Biochemist: The target is acylphosphatase: MAEQIKSASRERMTILGDVDAVSFVPWIRRHAAKLGLVQTISSTSTGRIELDVAGPVELIDMMEMGCSLGPIDVWVEAIHRAPIKGETG

The starting nanobody, numbered sequentially along its chain, is: QVQLQESGGGLVQPGGSLRLSCAASGFTFSSNGFSWVRQAPGKGLEVVSDIFSSGGTTTYADSVRGRFTISRDNAKNTLYLQMNSLKPEDTAVYYCAKPGYQTSGNPEPYRGPGTQVTVSS

Co-folded model of the target and the binder:
């Protein structure tokens, strides 16, 4: 049986750590696009990025792993995920 | 107990090829997606490639597209990275990684100890 991407989920990711490098937000956008996820950066502040991601849950899991392993010039300490009820999207 | 063990690294000349392996145990291999990540000297981690649990969907960093191929063999519980046309900038420790799929929502990634790849004349 093919493990197809089944249904879209919408989640808020909160990324914490030494994540202020100017390269990180562009990286987040590119990686989400490669995975086929729709993303919206909802806020950034010192040591904290919040984004909404929409797509199949397996791909959101892979996005979280990519962020947590730390692209160049960042250090991710923790990522939290919360479902977003379908009020938008 | 989740275990990931990379192998196949070594010293190669520019333009050469290597095939990395990641042997997995302690979990249902076929139900997991995986990534290869690398860390070059003095730099942070870079996600090199991803493969989904079905094996039909893969992604690549722009720096390796067309040169590297991720694959998996579910019968052998093994993930692979075929690296062709290697460049000095591919020099790094390479890690395989998987998401932590927890029902309680605490998905800490697992990764192996890594294997060194050195591309030099």

Structural biologist: All structures and outcomes here are predicted rather than measured, and real binding may differ.

Biochemist: What does T59->Y/K98->W do, in the binder's CDR2 and CDR3?

Structural biologist: The modelled interface deteriorates. In the starting design, our baseline, T59 rests against target K34, while K98 only grazes target M65. With both aromatic rings, the nanobody cannot be placed reliably. Crowding is plausible, but neither mutation can be singled out.

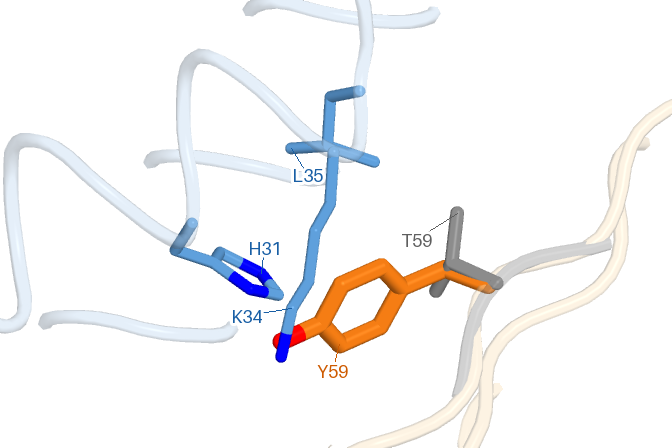
T59->Y is laid onto the earlier pose, with the old side chain gray, the new one orange, and target H31, K34 and L35 blue. The close-ups each come from a single predicted structure, whose polar contacts are dashed; the discussion ignores those that don't recur across predictions.

Biochemist: What about P99->I in CDR3?

Structural biologist: This also makes the modelled interface deteriorate. P99 nestles against D61, M62 and M65 on a target helix, and with isoleucine no dependable pose emerges. Isoleucine is hydrophobic too, so proline's compact ring, or its restraint on the backbone, probably matters.

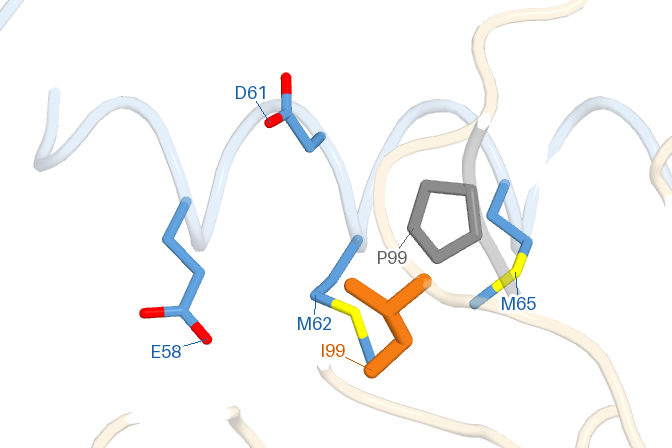
P99->I is overlaid on the earlier pose beside target E58, D61, M62 and M65.

Biochemist: And S54->R/P99->T, in CDR2 and CDR3?

Structural biologist: Again the modelled interface deteriorates. S54 has no consistent target contact to lose, whereas threonine replaces the proline ring lying on the helix. The variant's placement is uncertain. That fits a preference for proline, although the arginine could contribute.

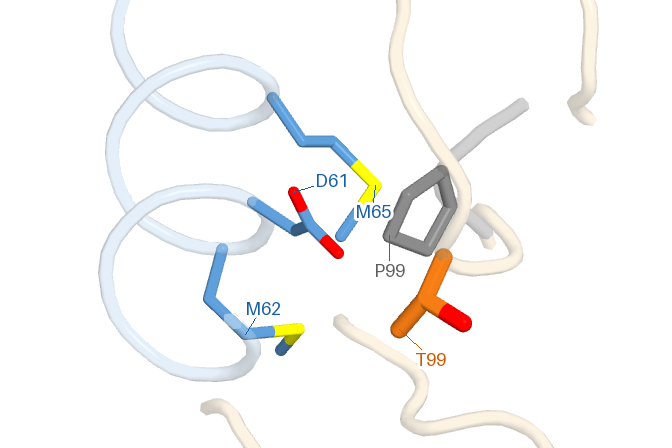
P99->T is superimposed on the earlier pose with target D61, M62 and M65.

Biochemist: How does I51->E in CDR2 fare?

Structural biologist: The modelled interface is essentially unchanged, and the baseline keeps isoleucine. Both residues merely brush target M62, which may be why swapping a hydrophobic side chain for an acidic one matters so little.

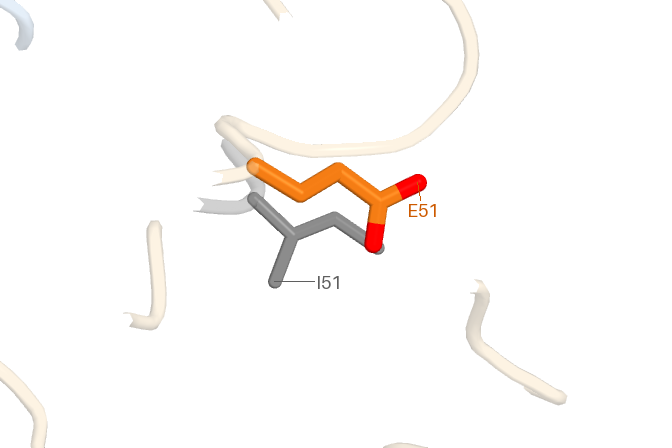
I51->E is shown with no target residue near enough to draw.

Biochemist: What happens with F52->L/P99->L?

Structural biologist: The modelled interface deteriorates. In CDR2, F52 lies against target L35 and L59, a natural hydrophobic pairing, but the double mutant has no trustworthy pose. Every variant lacking P99 has fared worse, so this says little about leucine at binder position 52 by itself.

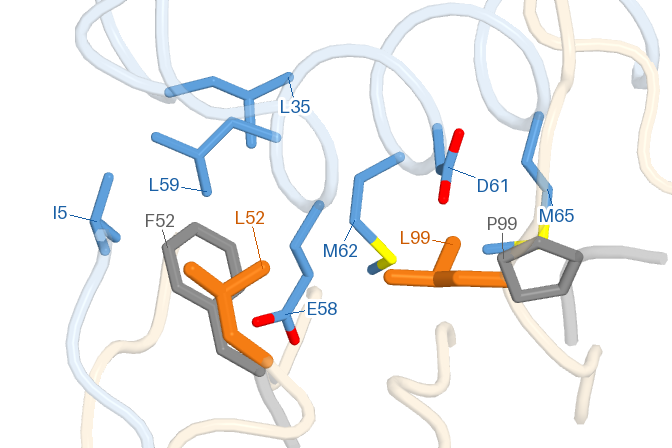
F52->L/P99->L is laid onto the earlier pose near target L35, L59, D61, M62 and M65.

Biochemist: And P107->A, further along CDR3?

Structural biologist: The modelled interface improves, and this variant becomes the baseline. Proline and alanine both just skim target E64, so the local contacts don't explain it. Elsewhere, binder framework residue D62 gains a salt bridge to target R30, alongside its existing one to K34. Perhaps a freer loop lets the nanobody settle differently.

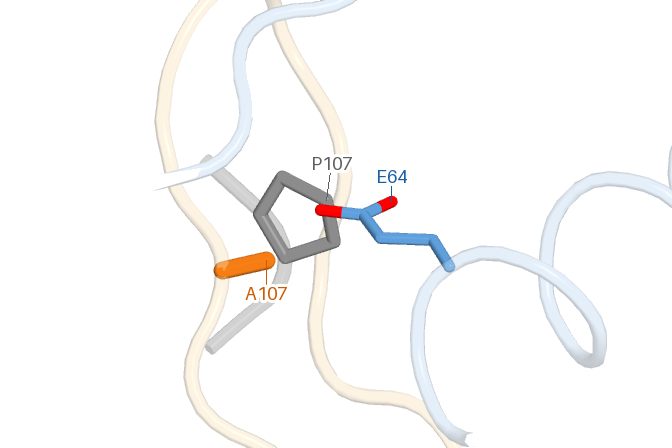
P107->A is shown beside target E64.

Biochemist: What comes of D50->Y/T57->Q, both in CDR2?

Structural biologist: Against the new baseline, the modelled interface deteriorates. D50 sits against target L35 and M62. Tyrosine keeps those contacts, reaches target H31 and M65, and hydrogen bonds to H31 and the M62 backbone. Binder position 57 goes from no stable contact to grazing target A2. The binder also gains a G33 backbone hydrogen bond to target E58 and an F52 contact with target M62.

However, binder T59 and the Y60 backbone let go of target K34, and binder D62 loses target R30. Those losses seem to outweigh the added contacts.

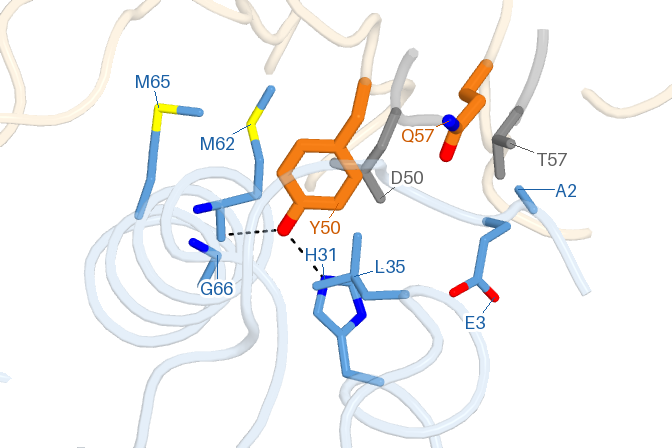
D50->Y/T57->Q appears with target A2, H31, L35, M62 and M65.

Biochemist: How about S53->T/P109->W, in CDR2 and CDR3?

Structural biologist: The modelled interface deteriorates sharply. S53 hydrogen bonds to target E58 through both backbone and side chain, and P109 leans on target M65 and L69. The variant cannot be positioned with confidence. Threonine's extra methyl might disturb the hydrogen bonds, or tryptophan might be too large; the effects aren't separable.

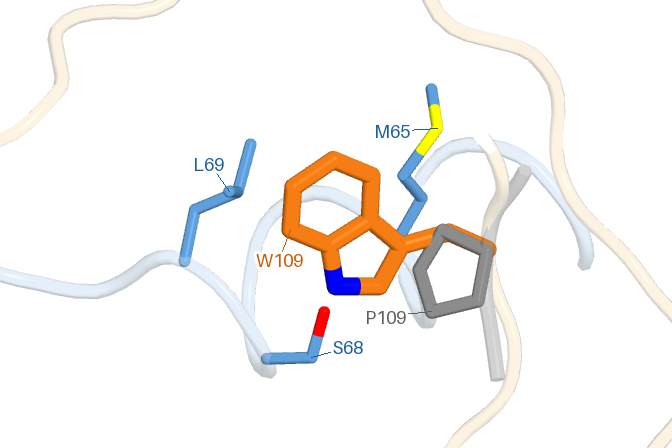
P109->W is shown with target M65, S68 and L69.

Biochemist: What does G33->F/S35->Y do in CDR1?

Structural biologist: It brings a large deterioration in the modelled interface, leaving no reliable pose. G33 lightly touches target E58 and M62, as S35 does M62 and M65. Light contact needn't mean spare room: these small residues may be what lets the target helix come close.

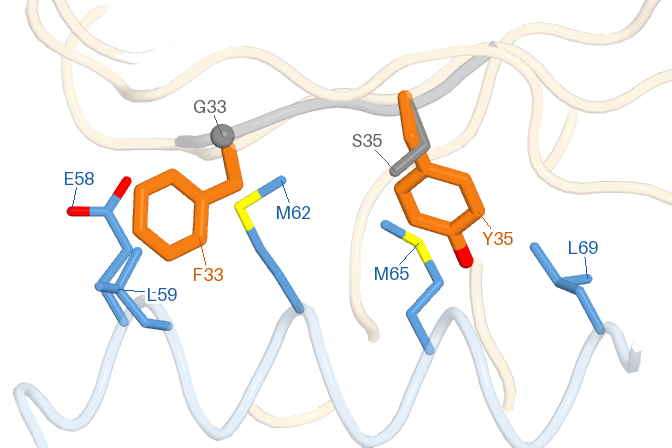
G33->F/S35->Y is overlaid on the earlier pose with target E58, L59, M62, M65 and L69.

Biochemist: And T59->E/K98->M?

Structural biologist: Here too the modelled interface deteriorates greatly. Glutamate could in principle pair with target K34, where T59 rests, and methionine could suit target M65, which K98 hardly reaches. Yet no credible pose supports either pairing, so matching chemistry on paper appears insufficient.

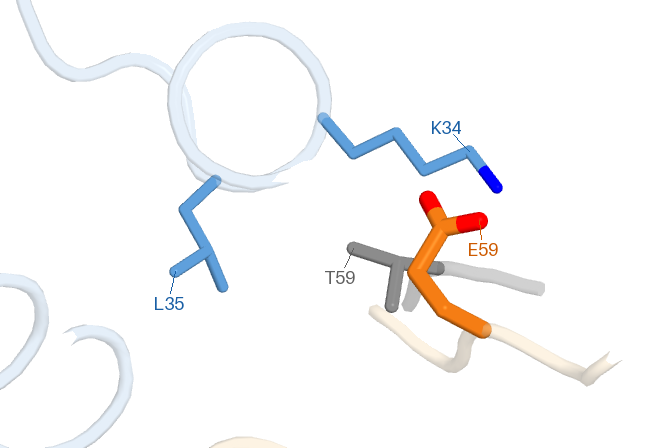
T59->E is drawn beside target K34 and L35.

Biochemist: What about P109->L alone?

Structural biologist: The modelled interface deteriorates. Leucine keeps proline's contacts with target M65 and L69, and binder A107 settles against target E64. Further away, binder D62 loses its salt bridge to target K34, though binder R65 also moves clear of that like charge. The cost may lie in a shift of the whole nanobody.

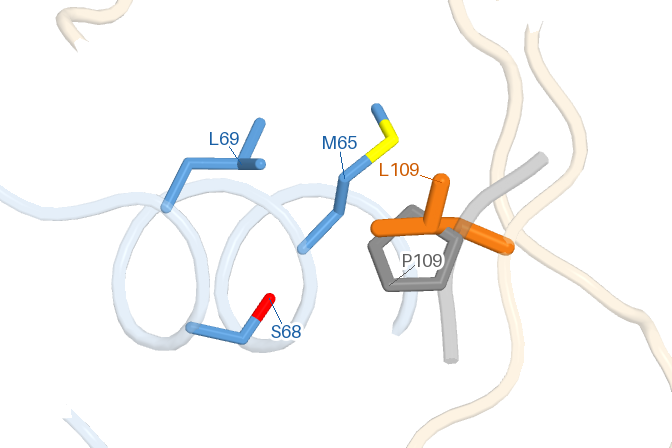
P109->L appears with target M65, S68 and L69.

Biochemist: How does Q102->W in CDR3 turn out?

Structural biologist: With tryptophan, the modelled interface deteriorates. Q102 lies against target R81, while the ring only brushes R81 and E64. Binder R65 again moves away from target K34, apparently without compensating. A slender polar side chain probably suits this charged patch better.

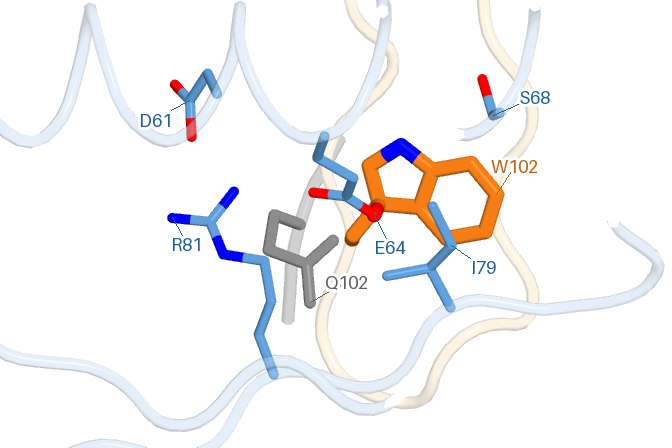
Q102->W is shown among target D61, E64, S68, I79 and R81.

Biochemist: And D50->Q/I51->L?

Structural biologist: The modelled interface deteriorates severely. The baseline has D50 against target L35 and M62, with I51 at the fringe of M62; the variant has no dependable placement. Since binder position 51 tolerates glutamate, I suspect the longer, uncharged residue at 50, but this pair cannot establish that.

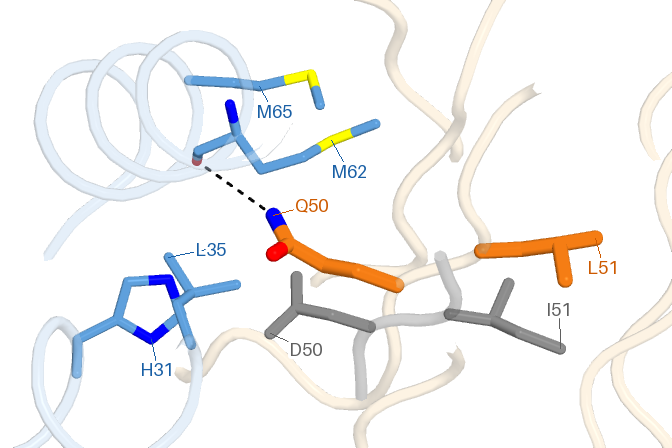
D50->Q/I51->L is drawn with target H31, L35, M62 and M65.

Biochemist: What does T59->Y do by itself?

Structural biologist: It makes the modelled interface deteriorate sharply. Threonine fits against target K34, and tyrosine alone is enough to leave the pose uncertain. Along with the glutamate variant, this suggests a short side chain belongs here. The baseline has changed since T59->Y/K98->W, so we can't conclude that tryptophan softens the damage.

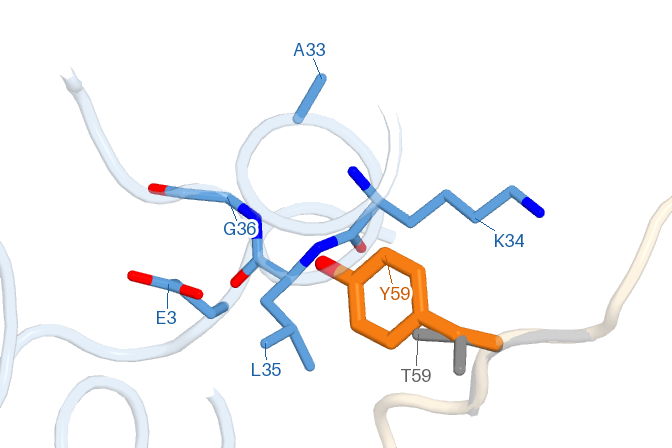
T59->Y is laid onto the earlier pose near target E3, A33, K34, L35 and G36.

Biochemist: What about F52->V/Y101->R, in CDR2 and CDR3?

Structural biologist: The modelled interface improves, and both mutations join P107->A in the baseline. Y101 has no lasting target contact, but arginine lies along target E64, forms a salt bridge with it and hydrogen bonds to the backbone of target I79, despite the nearby positive charge of target R81. Valine trades phenylalanine's contacts with target L35 and L59 for E58. Binder Q102 now meets target D61, and binder R65 moves away from target K34. The salt bridge is an attractive explanation, though neither mutation is tested alone.

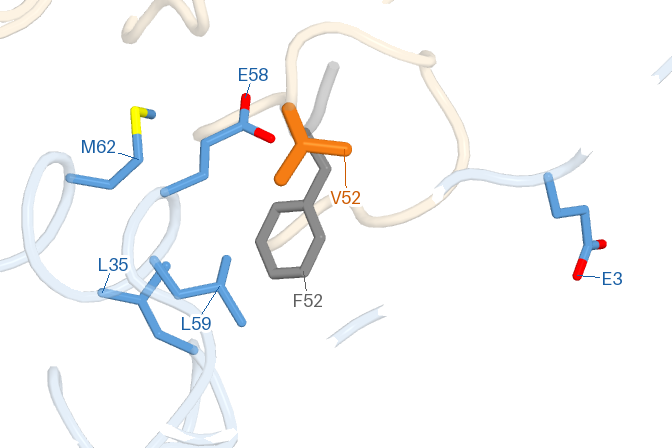
F52->V is shown with target E3, L35, E58, L59 and M62.

Biochemist: And A107->D in CDR3?

Structural biologist: The modelled interface deteriorates. In this baseline A107 rests on target E64, whereas aspartate finds no steady partner. Binder R101 loses its packing and salt bridge with E64, and binder Q102 loses target D61. Binder G33 gains a backbone hydrogen bond to target E58, and binder V47 meets target G66, but that isn't enough. Repulsion between the acids may displace the loop.

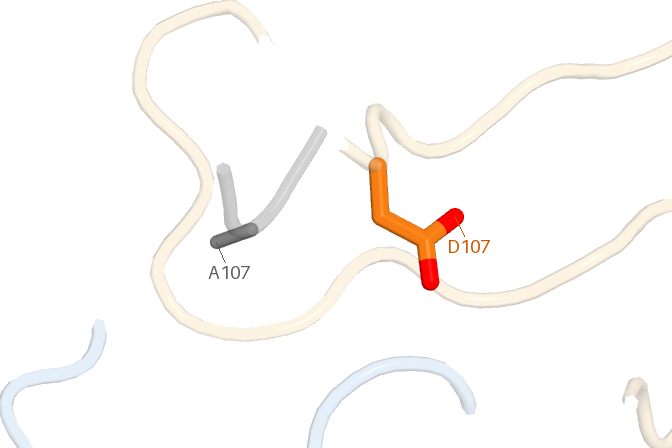
A107->D is shown with the old binder laid onto the new pose and no target residue close enough to draw.

Biochemist: How does V52->N/A97->F fare, in CDR2 and CDR3?

Structural biologist: The modelled interface improves, so both mutations are kept. A97 scarcely reaches target M65, while phenylalanine covers M65 and L69, although binder P109 loses its contact with L69. Asparagine gives up valine's packing against target E58 and only skims E58, L59 and M62. An aromatic ring on that hydrophobic patch is the likelier cause, but its contribution isn't isolated.

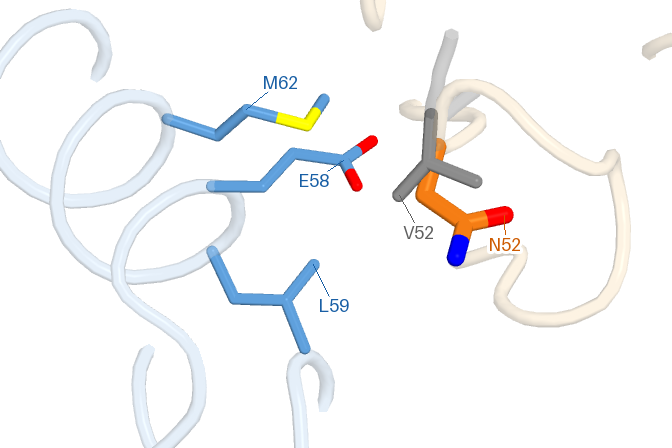
V52->N appears beside target E58, L59 and M62.

Biochemist: Which design ranks highest overall?

Structural biologist: That variant, which carries F52->N/A97->F/Y101->R/P107->A relative to the start. Its modelled interface is greatly improved over the starting one and is confidently predicted. Its sequence is: QVQLQESGGGLVQPGGSLRLSCAASGFTFSSNGFSWVRQAPGKGLEVVSDINSSGGTTTYADSVRGRFTISRDNAKNTLYLQMNSLKPEDTAVYYCFKPGRQTSGNAEPYRGPGTQVTVSS

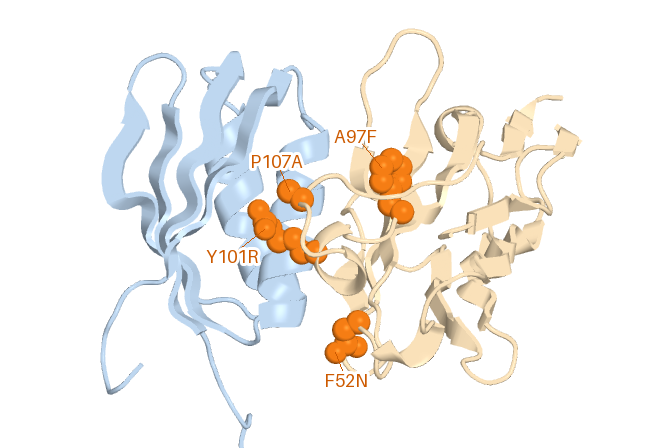
The whole final complex shows the target in pale blue and the binder in pale orange, with side chains that differ from the start as orange spheres.

Biochemist: So what does this target want from a binder?

Structural biologist: The predictions favor close packing over the target helix bearing M62, M65 and L69. The binder supplies it with an aromatic F97, compact prolines at 99 and 109, and framework V37 and L45.

Around that patch, they favor polar partners. Binder S53 hydrogen bonds to target E58, binder Q102 meets target D61 and the E58 backbone, and a positive residue at binder position 101 pairs with target E64. On the neighbouring helix, binder D50 hydrogen bonds to target H31, and the binder's short T59 fits against target K34 and L35. The framework helps here too: its Y60 backbone holds target K34, and its acidic D62 bridges target R30 and K34. Alanine is preferred at binder position 107, and position 52 need not be aromatic.

In the binder, the predictions argue against replacing P99 or P109, putting large rings at 59 or 102 or at 33 and 35 together, and placing an acid at 107. Both variants that enlarge D50 also fare worse, though each carries a second mutation. Added contacts seem a poor trade when they cost the modelled links to target K34 or E64.